# Designing a minibinder against a lipocalin family protein

The target is a lipocalin family protein from Ornithobacterium rhinotracheale.

Target sequence: MKFSFKPIFSLALGLVFLHSCGENEDPHNIDRGALYGNWKVISALKNNDSLSLGACTPTMSFNKKKFYKFTYWDENDSLCIKPQEISGKFKLRENKLLTQKNDSADWVENPVAYITKQNMDIHLIQNDSLDQPQNFHLKLEKLN

Starting binder sequence: SNSSGGPSSMGPIMLAFQAADGLRAMQRLRARTDNEEVRRIIDEAAREILSTSDPARKYEAYLRAAERIRRVLQ

Here is the predicted structure of the unmutated complex.
Amino acid sequence: MKFSFKPIFSLALGLVFLHSCGENEDPHNIDRGALYGNWKVISALKNNDSLSLGACTPTMSFNKKKFYKFTYWDENDSLCIKPQEISGKFKLRENKLLTQKNDSADWVENPVAYITKQNMDIHLIQNDSLDQPQNFHLKLEKLN
Amino acid sequence: SNSSGGPSSMGPIMLAFQAADGLRAMQRLRARTDNEEVRRIIDEAAREILSTSDPARKYEAYLRAAERIRRVLQ
């Protein structure tokens, strides 16, 4: 009997690791069609510090008319009391989510590490009151 | 300040996250403290935050409350 050692399993693991390690910079890890639909936020960091998500999971949606909608909740005693919405326009260029409040506002580039059918990793850019850019890191999971 | 250089509609999302995180932190403090002025400050901030849909106003209310609490506890 000849040995048939399975570098195939190691190769498949290597592809998974390579995919994970390099995807932040690689536009080939952007499934453009997967963006459309509804997503829940599963992780939010500000400058590497976790922000609590509370009991009421925020969501983000992207529609074919090129509008995004972020929905979050006012909470009291872990009850989801009143939905709040923030919306605007978007377009996806390579590995960047461009967002705009309205037609007269400038487009802001928000780096995207990956979009798959199940998960998305984005960095949102906002200026603080001193015009210093702040980086918020969101991980999102597709809703069914 | 006059900041026209790059606020996206995503900026309000992050203000909403920060305000909500701040309110939850204040409610945890309210549950642990016996300081009545701190409790009152938190109750006022919660009402202000929950009465507006503007994320910037929510976050500013949190920041004012945090500063007032800091002064009381110094």

All structures, and the effect of every mutation, are computed predictions rather than measurements.

## 1. F17->W

Binder F17, on helix 1, sits in a hydrophobic pocket formed by target V41, A44, L53, P58, F70 and L138. For F17->W, predicted binding is lower, and the starting design remains the running best. Tryptophan keeps these partners, adds target L51 and hydrogen-bonds to the target's S52 backbone, but binder P12 and P55 leave target I86. The larger ring may disturb the binder's seating.

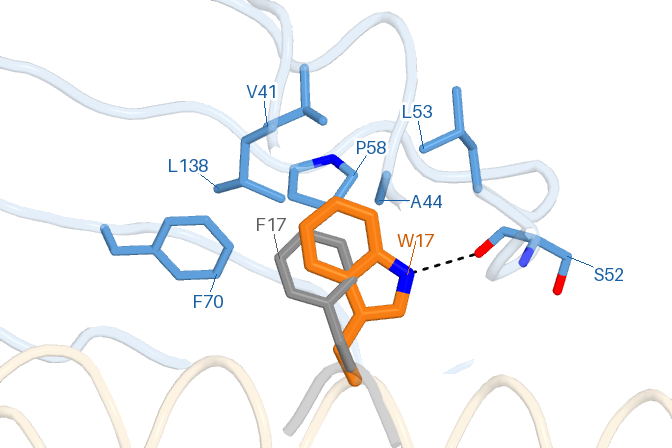
F17->W, with the old side chain gray, the new one orange, and target residues including S52, L53 and F70 blue. Throughout, dashed lines are the polar contacts of just the one model drawn; a bond that most other predictions lack is treated as absent in the text.

## 2. F17->Y

This mutation adds a hydroxyl to the ring in the same pocket. The predicted verdict on F17->Y is detrimental. Tyrosine trades target V41 and L138 for L51 and F136. As with tryptophan, added bulk or polarity seems ill suited to this nonpolar site.

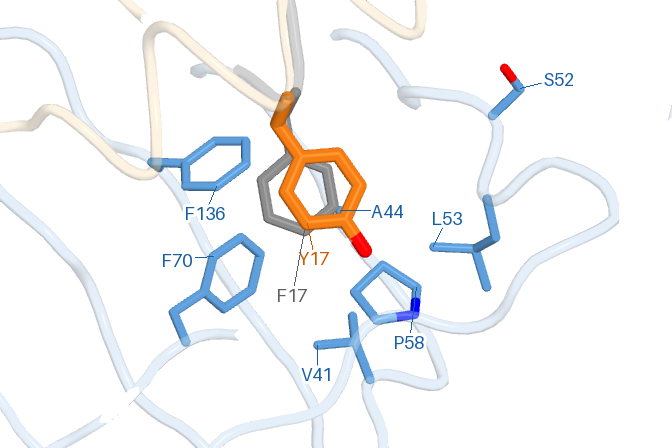
F17->Y among target V41, L53, F70 and F136.

## 3. S9->H

Binder S9, in the N-terminal loop, hydrogen-bonds to target Y68 and touches Q100 and K101. S9->H is neutral for predicted binding and is not kept. The pose shifts, bringing histidine to target D131 and binder M10 to target D128 and S129. The loop may have several comparable resting places.

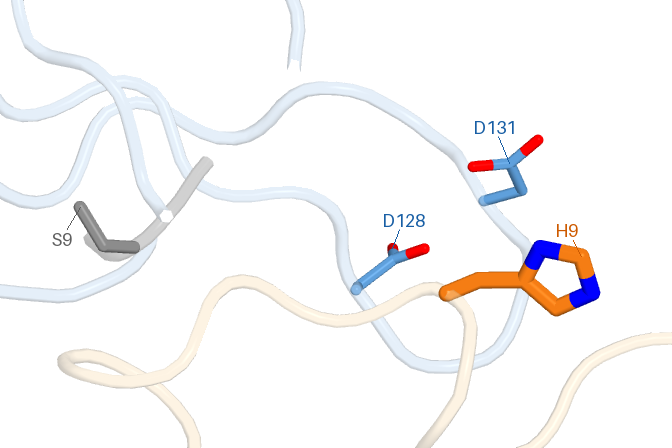
S9->H near target D128 and D131, with the old binder superimposed on the new pose.

## 4. G6->S

Binder G6, in the same loop, has no lasting target contact. With G6->S, modelled binding holds steady, and the running best is unchanged. Serine finds no partner either, which probably explains the indifference.

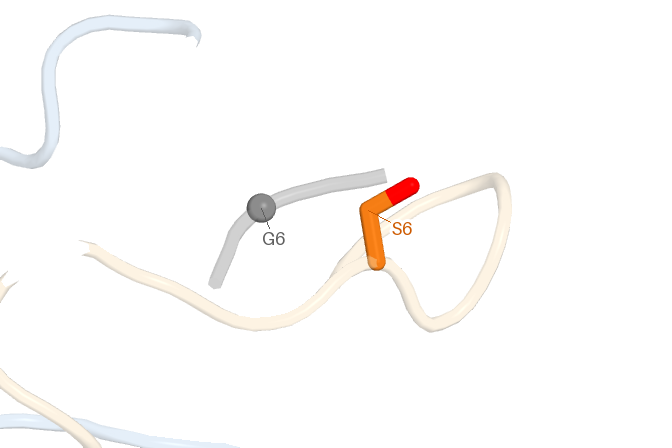
G6->S, with the old binder superimposed on the new pose and no target residue nearby.

## 5. P12->R and R24->K

On helix 1, binder P12 rests against target I86, while binder R24 hydrogen-bonds to target S52, touches G54 and forms a salt bridge with E75. Consider P12->R with R24->K: the pair leaves predicted binding about the same and is not kept. The new arginine still meets target I86, and lysine loses S52 but retains G54 and E75. Positive charge may matter more than hydrogen bonding at binder position 24, although the mutations could offset each other.

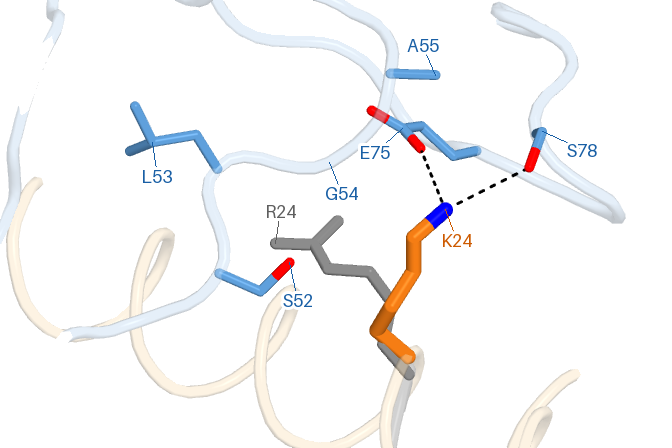
R24->K beside target S52, G54 and E75.

## 6. D21->N and R24->M

Binder D21 touches target L51 and, like binder R24 one turn along, hydrogen-bonds to target S52. D21->N with R24->M is a large loss for predicted binding. The candidate cannot be placed reliably, so its contacts are unknown. Removing both charges plausibly undoes this polar network, but neither mutation can be blamed alone.

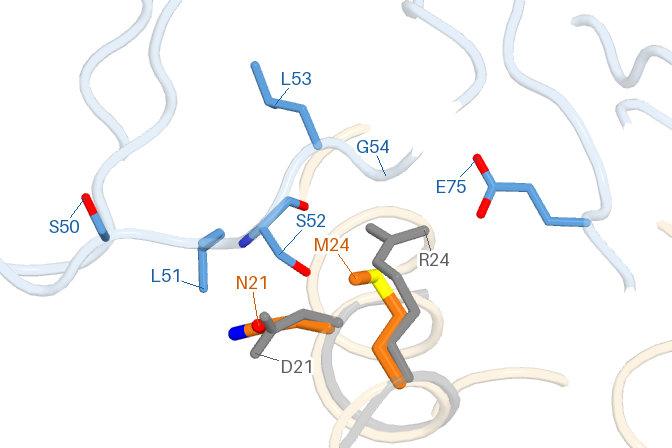
D21->N and R24->M, overlaid on the earlier pose near target L51, S52 and E75.

## 7. S9->D and R24->N

These mutations replace binder S9, which bonds to target Y68, and binder R24, the partner of target S52 and E75. For S9->D with R24->N, predicted binding is lower. Aspartate makes no stable contact, while asparagine keeps a hydrogen bond to target S52 without the E75 salt bridge. Since S9 was replaceable earlier, the missing bridge is a likely cause, though aspartate may contribute.

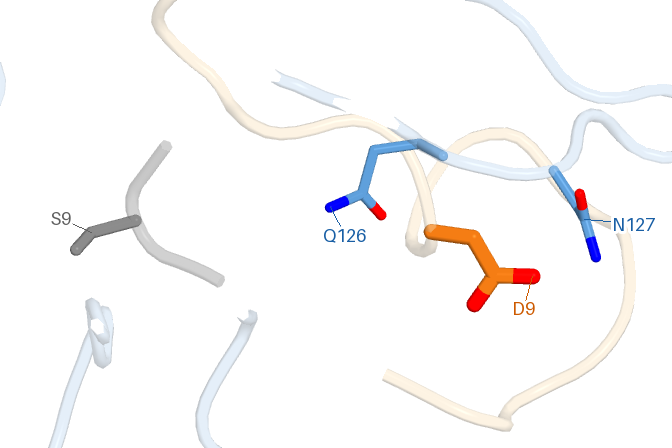
S9->D near target Q126 and N127, with the old binder superimposed on the new pose.

## 8. G11->A and R24->W

Binder G11, just before helix 1, only grazes target Q126, whereas binder R24 engages target S52, G54 and E75. The computed verdict on G11->A with R24->W is detrimental. Alanine remains peripheral, and tryptophan lies against target S52 and G54 without hydrogen bonds or a salt bridge. Aromatic packing apparently cannot replace those polar interactions.

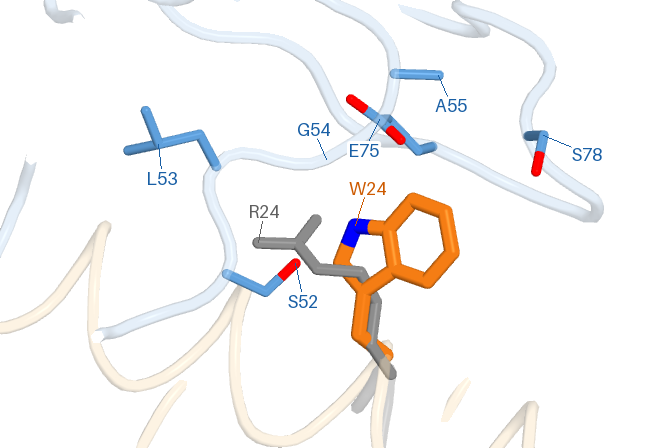
R24->W beside target S52, G54 and E75.

## 9. I13->R

Binder I13, on helix 1, nestles against target F70 and I86. I13->R is strongly unfavorable for predicted binding. No trustworthy bound arrangement emerges, probably because burying a charge among nonpolar side chains is costly.

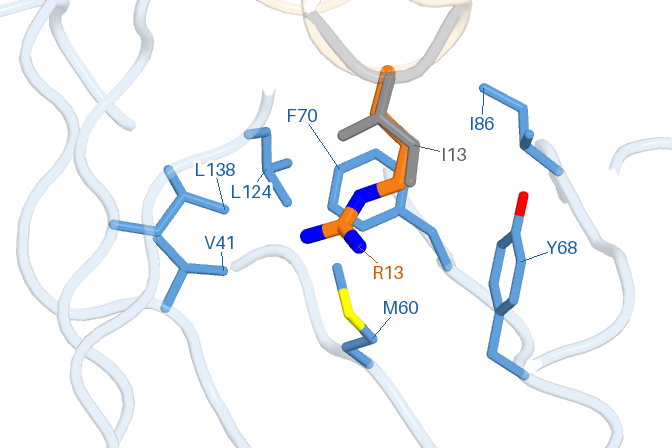
I13->R, overlaid on the earlier pose near target M60, F70 and I86.

## 10. S4->N and I13->Y

Binder S4 is a loop residue without a steady partner, while binder I13 contacts target F70 and I86. With S4->N and I13->Y, modelled binding holds steady, so the starting design is still the running best. Asparagine stays free. In a shifted pose, tyrosine adds target M60 and Y72 and hydrogen-bonds to the backbone of T59 and T71. Losses elsewhere, including binder F17's contact with target F70, may cancel these gains.

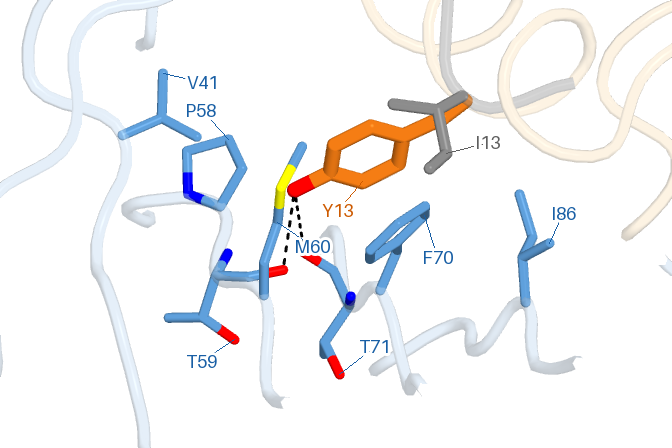
I13->Y among target T59, M60, F70, T71 and I86.

## 11. I13->A and M14->L

Binder I13 meets target F70 and I86, and its neighbor M14 lies across target L124, Q126 and F136. Taken together, I13->A and M14->L hurt predicted binding. Both positions keep their partners, and alanine adds target Y72, so the contacts explain little. Shorter side chains may fill this surface less snugly.

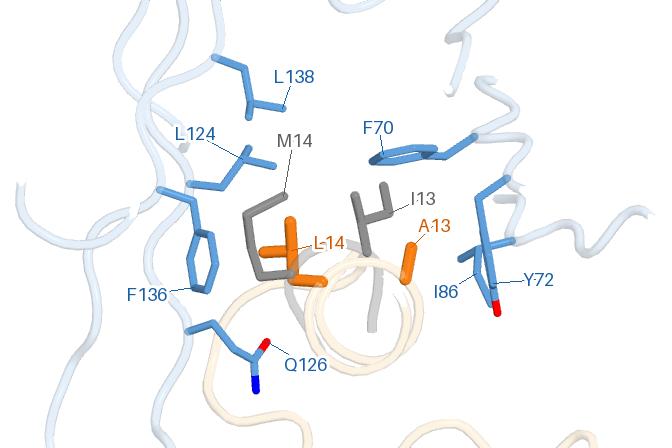
I13->A and M14->L near target F70, I86, L124 and F136.

## 12. S1->T

S1, at the binder's N terminus, has no persistent target contact. S1->T is predicted to be binding-neutral and is not kept. Threonine is equally unengaged, as expected of a loose chain end.

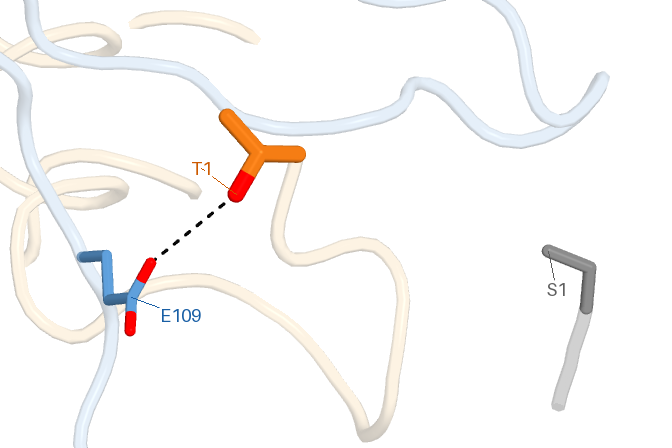
S1->T and target E109, with the old binder superimposed on the new pose.

## 13. R24->Y

Here binder R24, which engages target S52, G54 and E75, is mutated alone. For R24->Y, predicted binding is far lower. The candidate has no dependable placement on the target. Every candidate lacking a positive charge here has fared worse, suggesting that the salt bridge matters, although this does not explain why tyrosine fares worse than the tryptophan candidate.

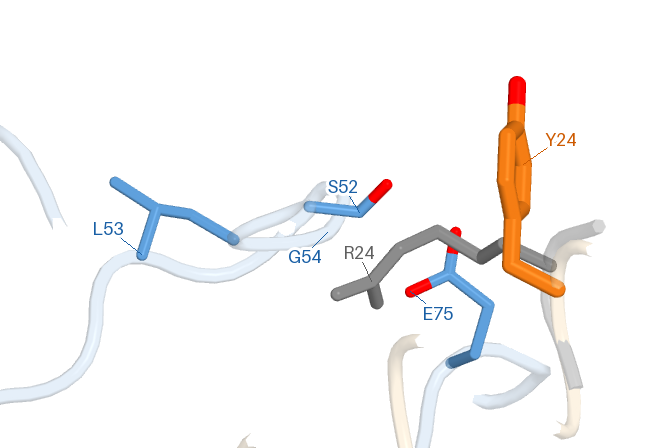
R24->Y, overlaid on the earlier pose near target S52, G54 and E75.

## 14. S53->D

Binder S53, in the loop between helices 2 and 3, only brushes target Y72 and Q84. The predicted verdict on S53->D is beneficial, and this candidate becomes the running best. Aspartate forms a salt bridge with target K82 and a hydrogen bond with Q84. These appear to outweigh any repulsion from nearby target D74.

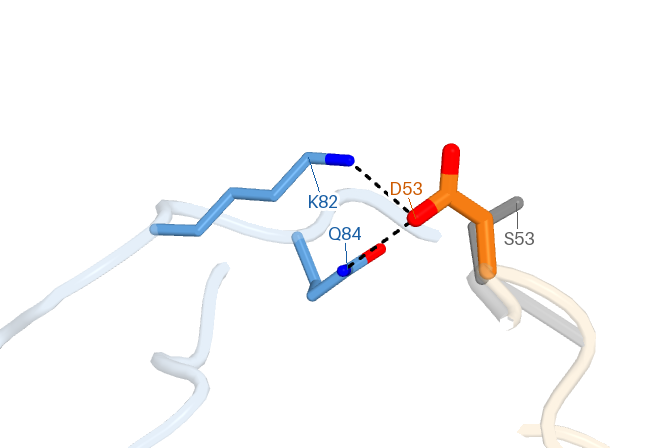
S53->D beside target K82 and Q84.

## 15. G11->N and F17->L

In the running best, the backbone of binder G11 hydrogen-bonds to target Q126, and binder F17 occupies its hydrophobic pocket. G11->N with F17->L is favorable for predicted binding, and both join S53->D in the running best. Asparagine preserves the backbone bond, leucine touches only target F70 and F136, and binder S9 loses bonds to target Y68 and T99. These sparser contacts do not explain the gain. A smaller side chain may relieve crowding, consistent with the tryptophan and tyrosine results at position 17, but neither mutation is tested alone.

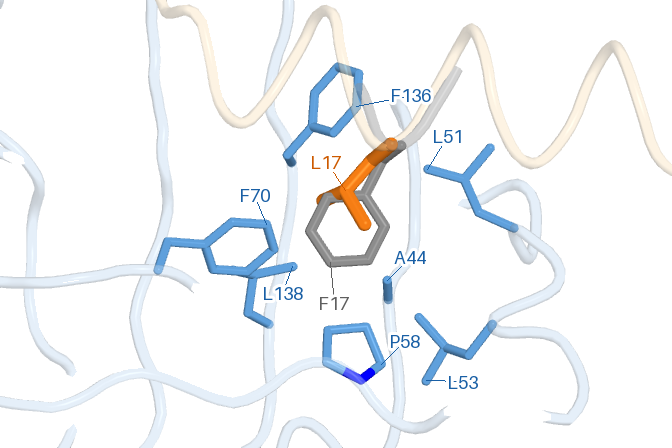
F17->L among target L53, F70, F136 and L138.

## 16. D21->G and L50->P

Binder D21 touches target L51 and bonds to the S52 backbone, while binder L50, on helix 2, leans on target D74 and N76. With D21->G and L50->P, modelled binding drops, and neither is kept. Glycine has no steady contact, proline retains only target D74, and binder D53 loses its salt bridge to target K82. Both replacements also tend to destabilize helices, which may add to the cost.

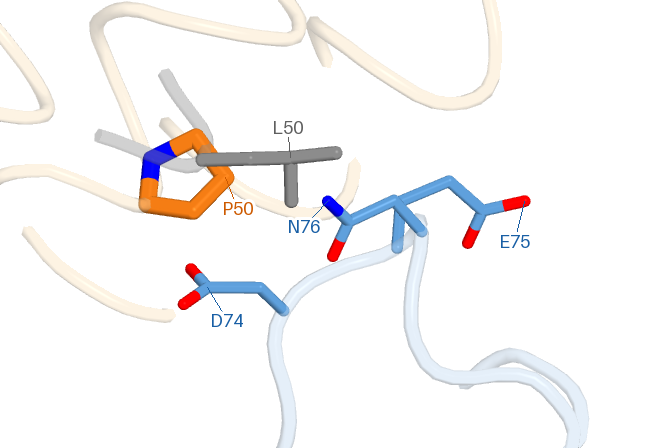
L50->P beside target D74, E75 and N76.

## What the target wants from a binder

The best design overall carries G11->N, F17->L and S53->D. It is predicted to bind far better than the start, with a confidently modelled interface.

Final binder sequence: SNSSGGPSSMNPIMLALQAADGLRAMQRLRARTDNEEVRRIIDEAAREILSTDDPARKYEAYLRAAERIRRVLQ

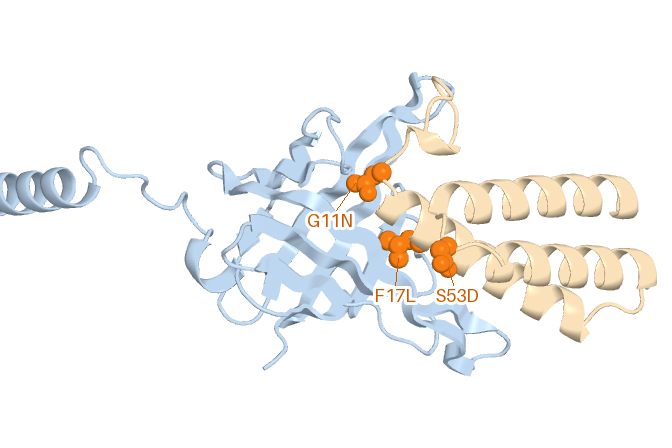
The final complex, with the target pale blue, the binder pale orange and the mutated side chains as orange spheres.

The predictions favor a nonpolar face on helix 1, with binder I13, M14 and L17 covering target F70, I86, L124 and F136. Position 13 tolerates tyrosine, and position 17 seems to suit a moderately sized hydrophobic residue, although leucine's success is shared with N11.

Around this core, they favor complementary polar groups: binder D21 bonding to target S52, a positive side chain at binder position 24 for target E75, and aspartate at binder position 53 for target K82 and Q84. Binder Q18 and K58 pair with target K46 and D74, respectively, but are untested. Mutations near the binder's N terminus make little difference.

The predictions disfavor arginine at position 13, larger or more polar rings at 17, and uncharged residues at 24. On the evidence of paired mutations only, they also disfavor shortening positions 13 and 14, and placing helix breakers at 21 and 50.